Designing a minibinder for a bacterial DUF4303 domain-containing protein

The starting design is a 93-residue, three-helix minibinder set against a bacterial DUF4303 domain-containing protein.

Target sequence: MDTNFNAALYQEEMLSLVNTAIKKLKAEHPDYTVFTISLTTDFASGVSAVHFDSRASSERYLKNEAEQYQKYLQAGNLSMAEMYAPTGEIRITNPADFELPFYAEIQNESFSLNFEEEQEDEDSELEDEASCVYWEEATPILKQVAAVAYRTAKSELNVDTEAFEVSYNGPEDWYYPLEK

Starting binder sequence: MFDFAMMFFLLMKLDKLMSFANGDNEELKENLEELLEDIKEEAEEVIEEIEEELEEIEDEEEYEKLEKRYERAREKLLKELEEAEEKIDSFGQ

Structure prediction before any mutation:
């Protein structure tokens, strides 16, 4: 067990996951119009997933936040209002709030979460450094897979004609939009 | 059914919660404490479910592989929950 991250296998796993997610959505929800796709990897649990959201779901969420914002603002509770403050964004970005979170998922085999010399994790700084190394390898691959997901979804699914977006996570944020 | 994805889901919710942990408002602090407690309860349920499923695995090699993955995921989740609690406790200091 000399390497902790297999870049070629990770790419294969993530491309397969994207294809599985798109085929599943097409079969189970043929009329679904995709507003946002998010691709995520968590190195702690060894899970990668694809999440889908619709414009209607995203706008409903933002409308509810705006209503809470006005409620607290009118009550003079500025700190609570700030929890719901509008960002000016047209979509929600945290996949946990999506309509179809974890729509397809895998347990990755491309990386190891254990160091052979550890029985219990008493040194969390070493773990954090290993995760940073994994992200250096994974981020460019995940960005490439996101580009494939964008093109494949446009070809095979109903997507939002004005603002369809694919995003991916990274070490510091759950949301990095694929650039045009 | 192994619910490692639910542990990942809870990390996403926790990260969103911690994005609000700024300022010195006592009512905001109380709301964050309630939301954190909800996440802790969900975490306890997921941990219990996974541990029950692990006990039913007959294949020793499969058990050892999944137990190690579970221990890593649980440790991360519990560490993040502890850090969140400490940050909220120091809120307004």
């Amino acid at each position: 067990m000399d390497t902790n991250f297999n870049a070629a296998l990770y790419q294969e796993e993530m491309l397969s996951l994207v294809n599985t997610a798109i085929k599943k959505l097409k079969a189970e929800h043929p009329d679904y119009t995709v507003f946002t796709i998010s691709l995520t990897t968590d190195f702690a649990s060894g899970v990668s997933a694809v999440h889908f959201d619709s414009r209607a779901s995203s706008e409903r969420y933002l409308k509810n936040e705006a209503e809470q914002y006005q409620k607290y603002l009118q009550a003079g509770n500025l700190s609570m209002a700030e929890m719901y403050a509008p960002t000016g964004e047209i979509r929600i970005t945290n996949p946990a709030d999506f309509e179809l979170p974890f729509y397809a998922e895998i347990q990755n085999e491309s990386f190891s979460l254990n160091f052979e010399e550890e029985q219990e994790d008493e040194d969390s700084e070493l773990e954090d450094e290993a995760s940073c190394v994994y992200w250096e390898e994974a981020t460019p691959i995940l960005k490439q897979v996101a580009a494939v997901a964008y093109r494949t979804a446009k070809s095979e699914l109903n997507v939002d004609t004005e603002a369809f977006e694919v995003s991916y996570n990274g070490p510091e944020d759950w949301y990095y939009p694929l650039e045009k | 059914m192994f619910d490692f994805a639910m542990m990942f889901f809870l990390l996403m919710k926790l990260d969103k919660l911690m994005s609000f942990a700024n300022g010195d408002n006592e009512e905001l602090k109380e709301n964050l404490e309630e939301l954190l407690e909800d996440i802790k309860e969900e975490a306890e349920e997921v941990i219990e479910e996974i541990e029950e499923e692990l006990e039913e695995i007959e294949d020793e090699e499969e058990y050892e592989k999944l137990e190690k993955r579970y221990e890593r995921a649980r440790e991360k989740l519990l560490k993040e929950l502890e850090e969140a609690e400490e940050k909220i406790d120091s809120f307004g200091q």

The binder's first helix lays F8, F9 and M12 on a largely hydrophobic target patch around A96, F102 and W174. Its second helix meets target S79, M80 and M83, while its third makes mostly polar contacts from target S45 across to E109 and E127. All structures and binding effects here are computed from a model's assessment of the interface, not measured. Each trial applies replacements to the best design so far, the incumbent, and is compared with it.

What happens with F to W at position 20 and L to I at position 66?

Result: The pair is predicted to impair binding and is dropped. Binder F20 rests on target M83, whereas W20 only grazes target E82, so the larger ring may fit poorly. Position 66 has little contact either way, but its effect cannot be separated out.

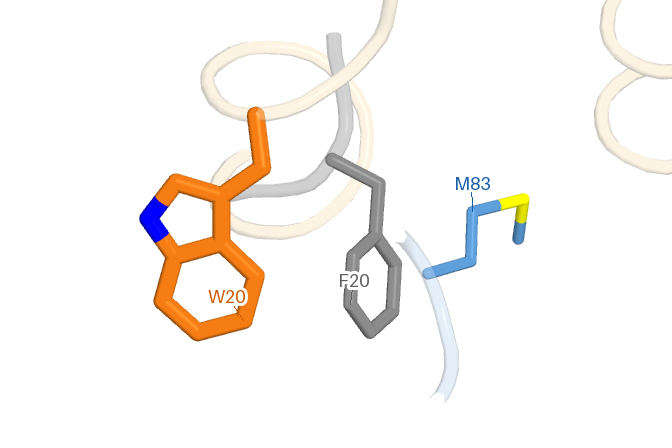
F to W at position 20 beside target M83, with the old side chain gray, the new one orange and target residues blue. The close-ups each come from a single predicted structure, whose polar contacts are dashed; the description keeps to bonds found in a majority of the models.

How do L to M at position 11 and M to V at position 12 fare?

Result: This design ranks lower and is set aside. Binder M12 lies against target T40, P95, A96, F102 and W174, and its backbone hydrogen-bonds to N94. V12 keeps only A96 and W174, suggesting that valine is too short. Position 11 stays at the fringe.

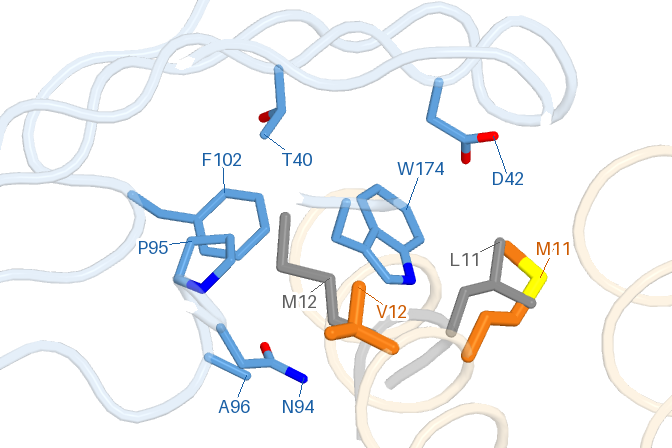
L to M at position 11 and M to V at position 12, with target D42, P95, A96, F102 and W174.

What about S to R at position 19 with L to I at position 28?

Result: The combination is predicted to improve binding and becomes the incumbent. Binder S19 has no lasting contact, while R19 reaches target D173 to form a salt bridge. I28 touches target S79 and M83 just as leucine does. The added charge pair is a plausible cause, though neither replacement is tested alone.

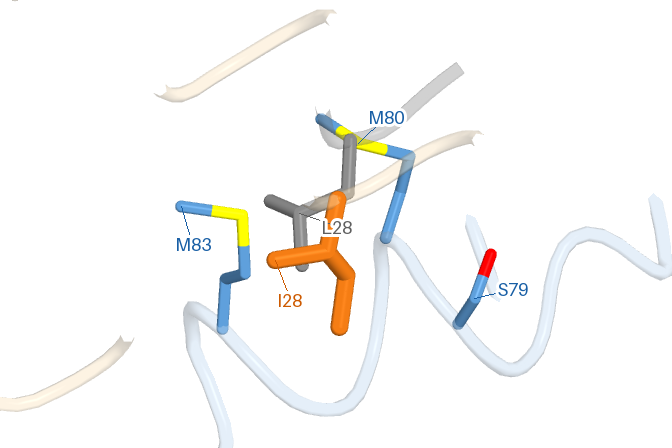
L to I at position 28, with target S79, M80 and M83.

What follows from K to R at position 13 and I to V at position 28?

Result: The design outperforms the incumbent in silico, and both replacements carry forward. Either residue at position 13 merely brushes target A96. Binder V28 retains target S79 and M83 and adds M80. A smaller hydrophobic side chain may nestle better between these methionines, although R13 could also contribute.

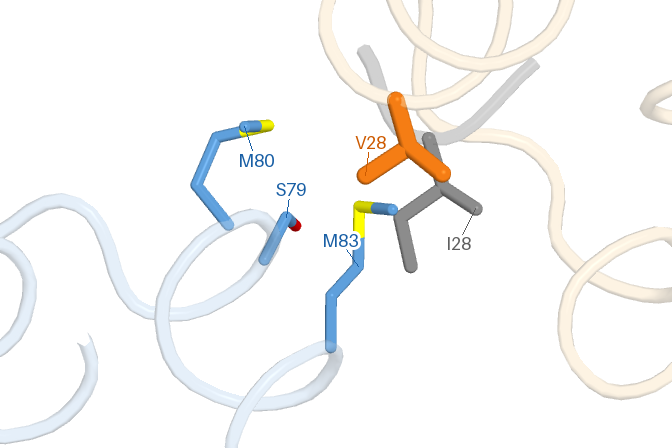
I to V at position 28, with target S79, M80 and M83.

Does L to K at position 11 make a difference?

Result: Predicted binding is essentially unchanged, so the incumbent stays. Binder L11 only skims target D42 and W174, while K11 forms a salt bridge with the first and leans on the second. These closer contacts bring no evident gain.

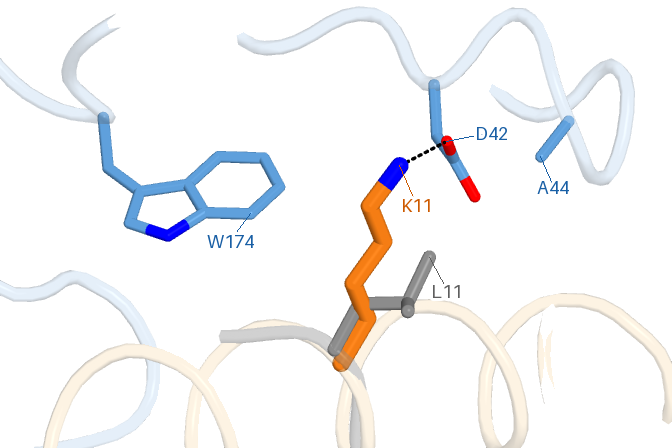
L to K at position 11, with target D42, A44 and W174.

How does F to S at position 2 compare?

Result: It is expected to help and is adopted. Binder F2 makes only glancing contact with target Q107. S2 hydrogen-bonds to target E105 through both side chain and backbone, and binder M1 settles on target F102. A small polar residue seems to anchor this end of the chain better.

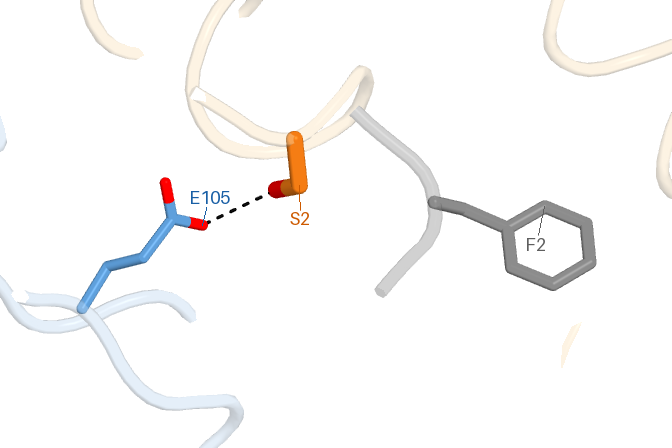
F to S at position 2 near target E105, with the old binder laid onto the new pose.

What does E to I at position 27 do?

Result: The variant is predicted to bind worse, and E27 stays. The binder's glutamate hydrogen-bonds to target N77 and lies against M80. Isoleucine touches target S79 instead, and its side chain cannot hydrogen-bond, which probably contributes to the decline.

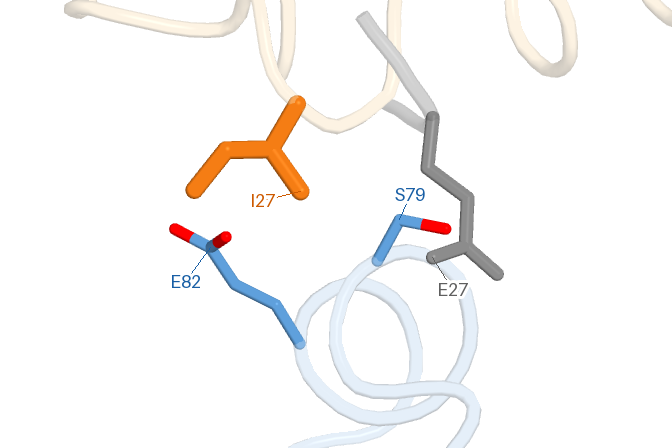
E to I at position 27 near target S79 and E82, with the old binder laid onto the new pose.

How do A to D at position 5 and K to E at position 79 turn out?

Result: They rank far lower and are discarded. Binder D5 still touches target F102, as alanine does, but brings a negative charge beside target E105. Binder K79 only brushes target S124, while E79 sits near target E127. Repulsion at either site, or both, could explain the fall.

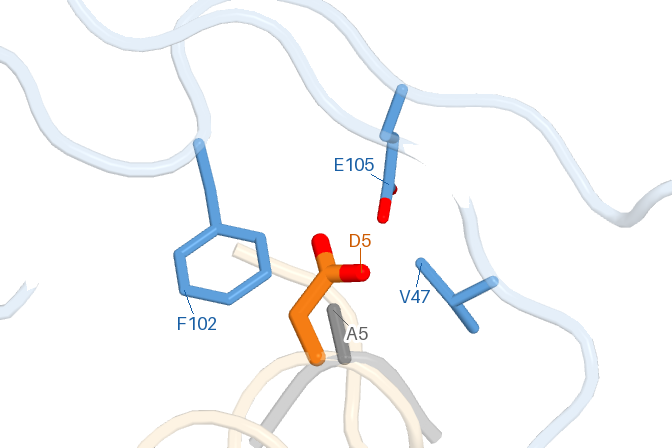
A to D at position 5, with target V47, F102 and E105.

What is the effect of A to K at position 73?

Result: It is predicted to impair binding severely and is not kept. Binder A73 sits against target S45. Lysine preserves that contact, adding a salt bridge to target D42 and a hydrogen bond to the A44 backbone. Meanwhile, binder M12 loses its backbone bond to target N94. The long side chain may unsettle the fit, but the contacts do not account for so large a drop.

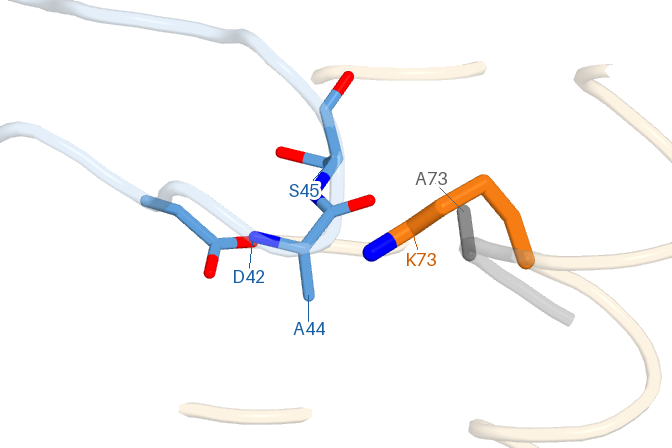
A to K at position 73, with target D42, A44 and S45.

Where does M to F at position 12 lead?

Result: It ranks about level, so methionine remains. Binder F12 covers much the same target patch, including T40, P95, F102 and W174, and keeps the backbone bond to N94 while losing A96. Either large hydrophobic residue appears able to fill this site.

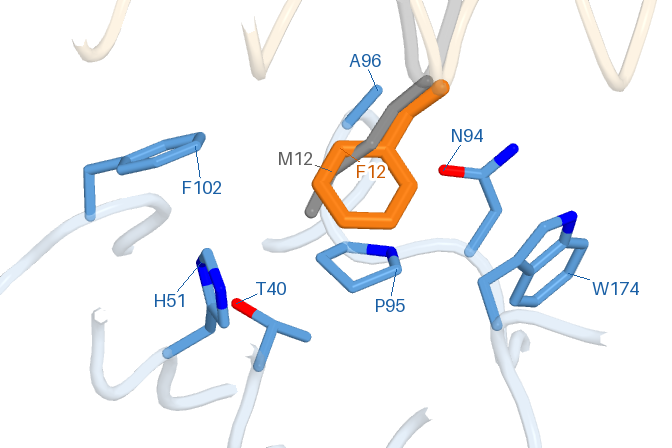
M to F at position 12, with target T40, N94, P95, A96, F102 and W174.

What comes of F to L at position 9 and K to E at position 65?

Result: Predicted binding holds steady, and the incumbent stands. Binder L9 keeps target F102 but gives up A96, and E65 loses the salt bridge that lysine makes with target E109. Neither lost contact looks essential.

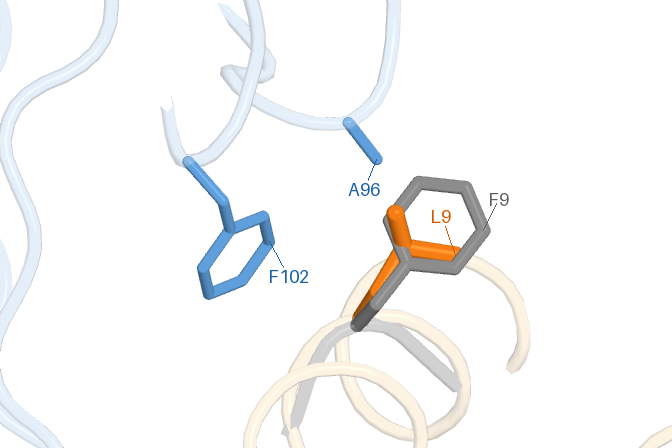
F to L at position 9, with target A96 and F102.

Does E to K at position 75 change the picture?

Result: The ranking is much the same, and the replacement is left behind. Binder E75 lies near the like-charged target E127. K75 forms salt bridges with target D121 and E127 and hydrogen-bonds to the E120 backbone. Competition from water may limit the value of these pairs.

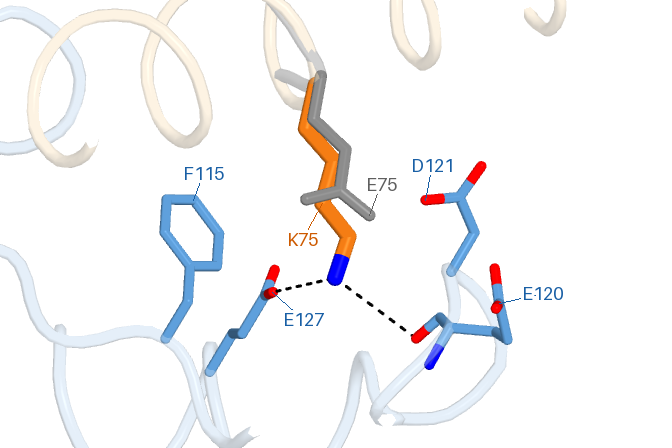
E to K at position 75, with target E120, D121 and E127.

What if M to F at position 12 comes with F to K at position 20?

Result: This pair underperforms in silico and is dropped. Binder K20 still touches target M83, but the binder shifts. F12 moves away from target P95 and F102 toward E172 and D173, keeping W174, and binder S2 loses its backbone bond to target E105. Since F12 alone is neutral, the inference is that K20 hurts, at least in this combination.

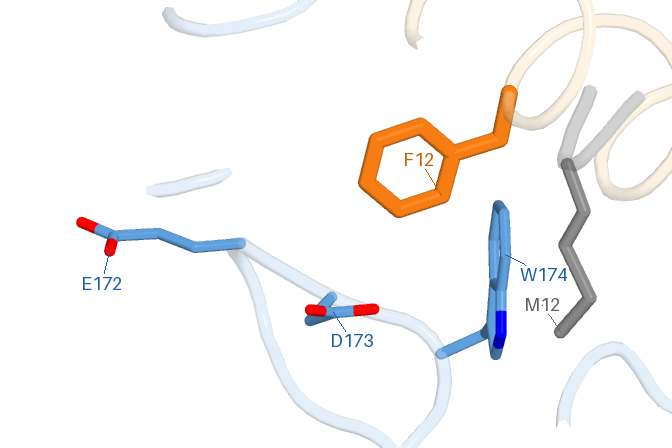
M to F at position 12 near target E172, D173 and W174, with the old binder laid onto the new pose.

How does K to R at position 76 do?

Result: No real change in binding is predicted, so K76 stays. Both binder side chains are long and positive, and both rest on target A44.

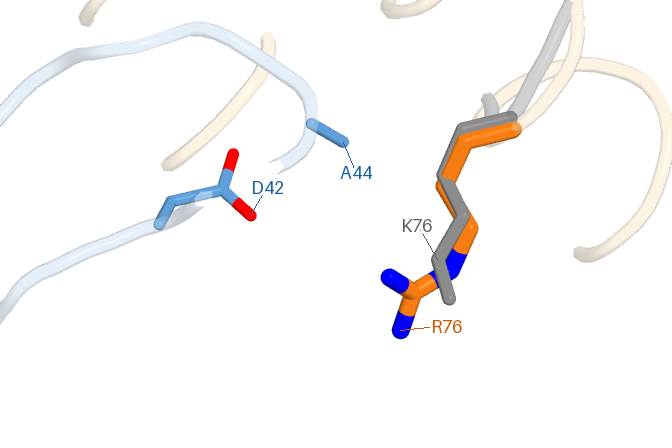
K to R at position 76, with target D42 and A44.

What happens with F to V at position 8?

Result: The design is predicted to bind better and becomes the incumbent. Binder V8 keeps target D42, F102 and W174 while giving up phenylalanine's contacts with T40, T41 and V47. Binder K76 gains a salt bridge to target D42. Removing the ring may ease crowding around that aspartate.

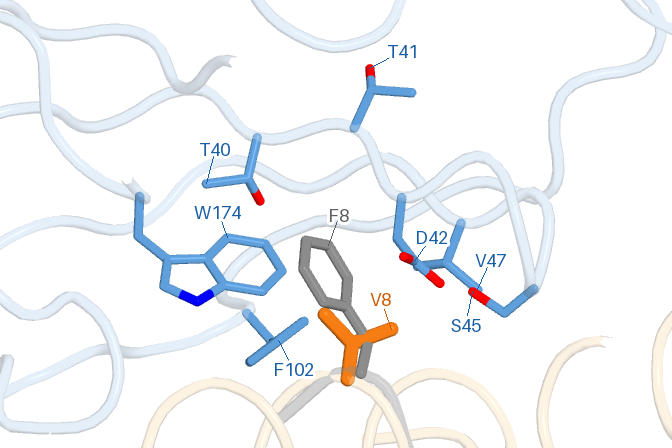
F to V at position 8, with target T40, T41, D42, V47, F102 and W174.

This last incumbent is the overall best, ranking far higher than the start with a confidently predicted interface. It carries S2, V8, R13, R19 and V28, although the salt bridge from R19 is not evident in its final model.

Final binder sequence: MSDFAMMVFLLMRLDKLMRFANGDNEEVKENLEELLEDIKEEAEEVIEEIEEELEEIEDEEEYEKLEKRYERAREKLLKELEEAEEKIDSFGQ

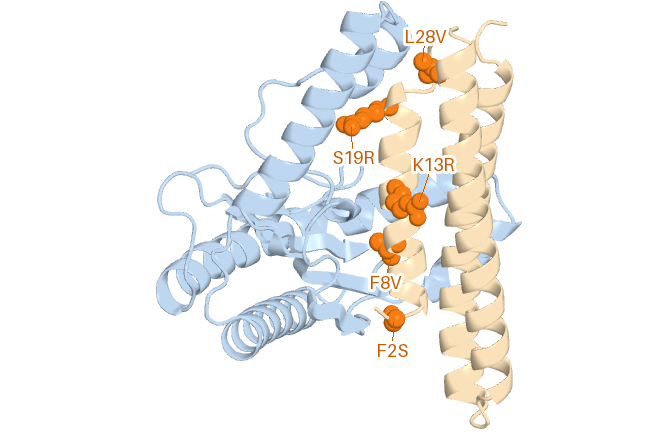
The final complex, with the target pale blue, the binder pale orange and side chains that differ from the start as orange spheres.

For this target, the predictions favor a hydrophobic first-helix face against target F102 and W174: a large side chain at binder position 12, a compact valine at 8, and phenylalanine or leucine at 9. Around target M80 and M83, they favor F20, V28 and a hydrogen-bonding E27. Serine at binder position 2 suits target E105, and alanine at 73 suits target S45. Binder K16 and R69 retain polar contacts with the target but are untested.

The predictions argue against lysine at binder position 73 and isoleucine at 27. Less certainly, because these replacements come in pairs, they disfavor valine at 12, tryptophan or lysine at 20, and acidic residues at 5 and 79. Extra salt bridges alone are no assurance of better predicted binding.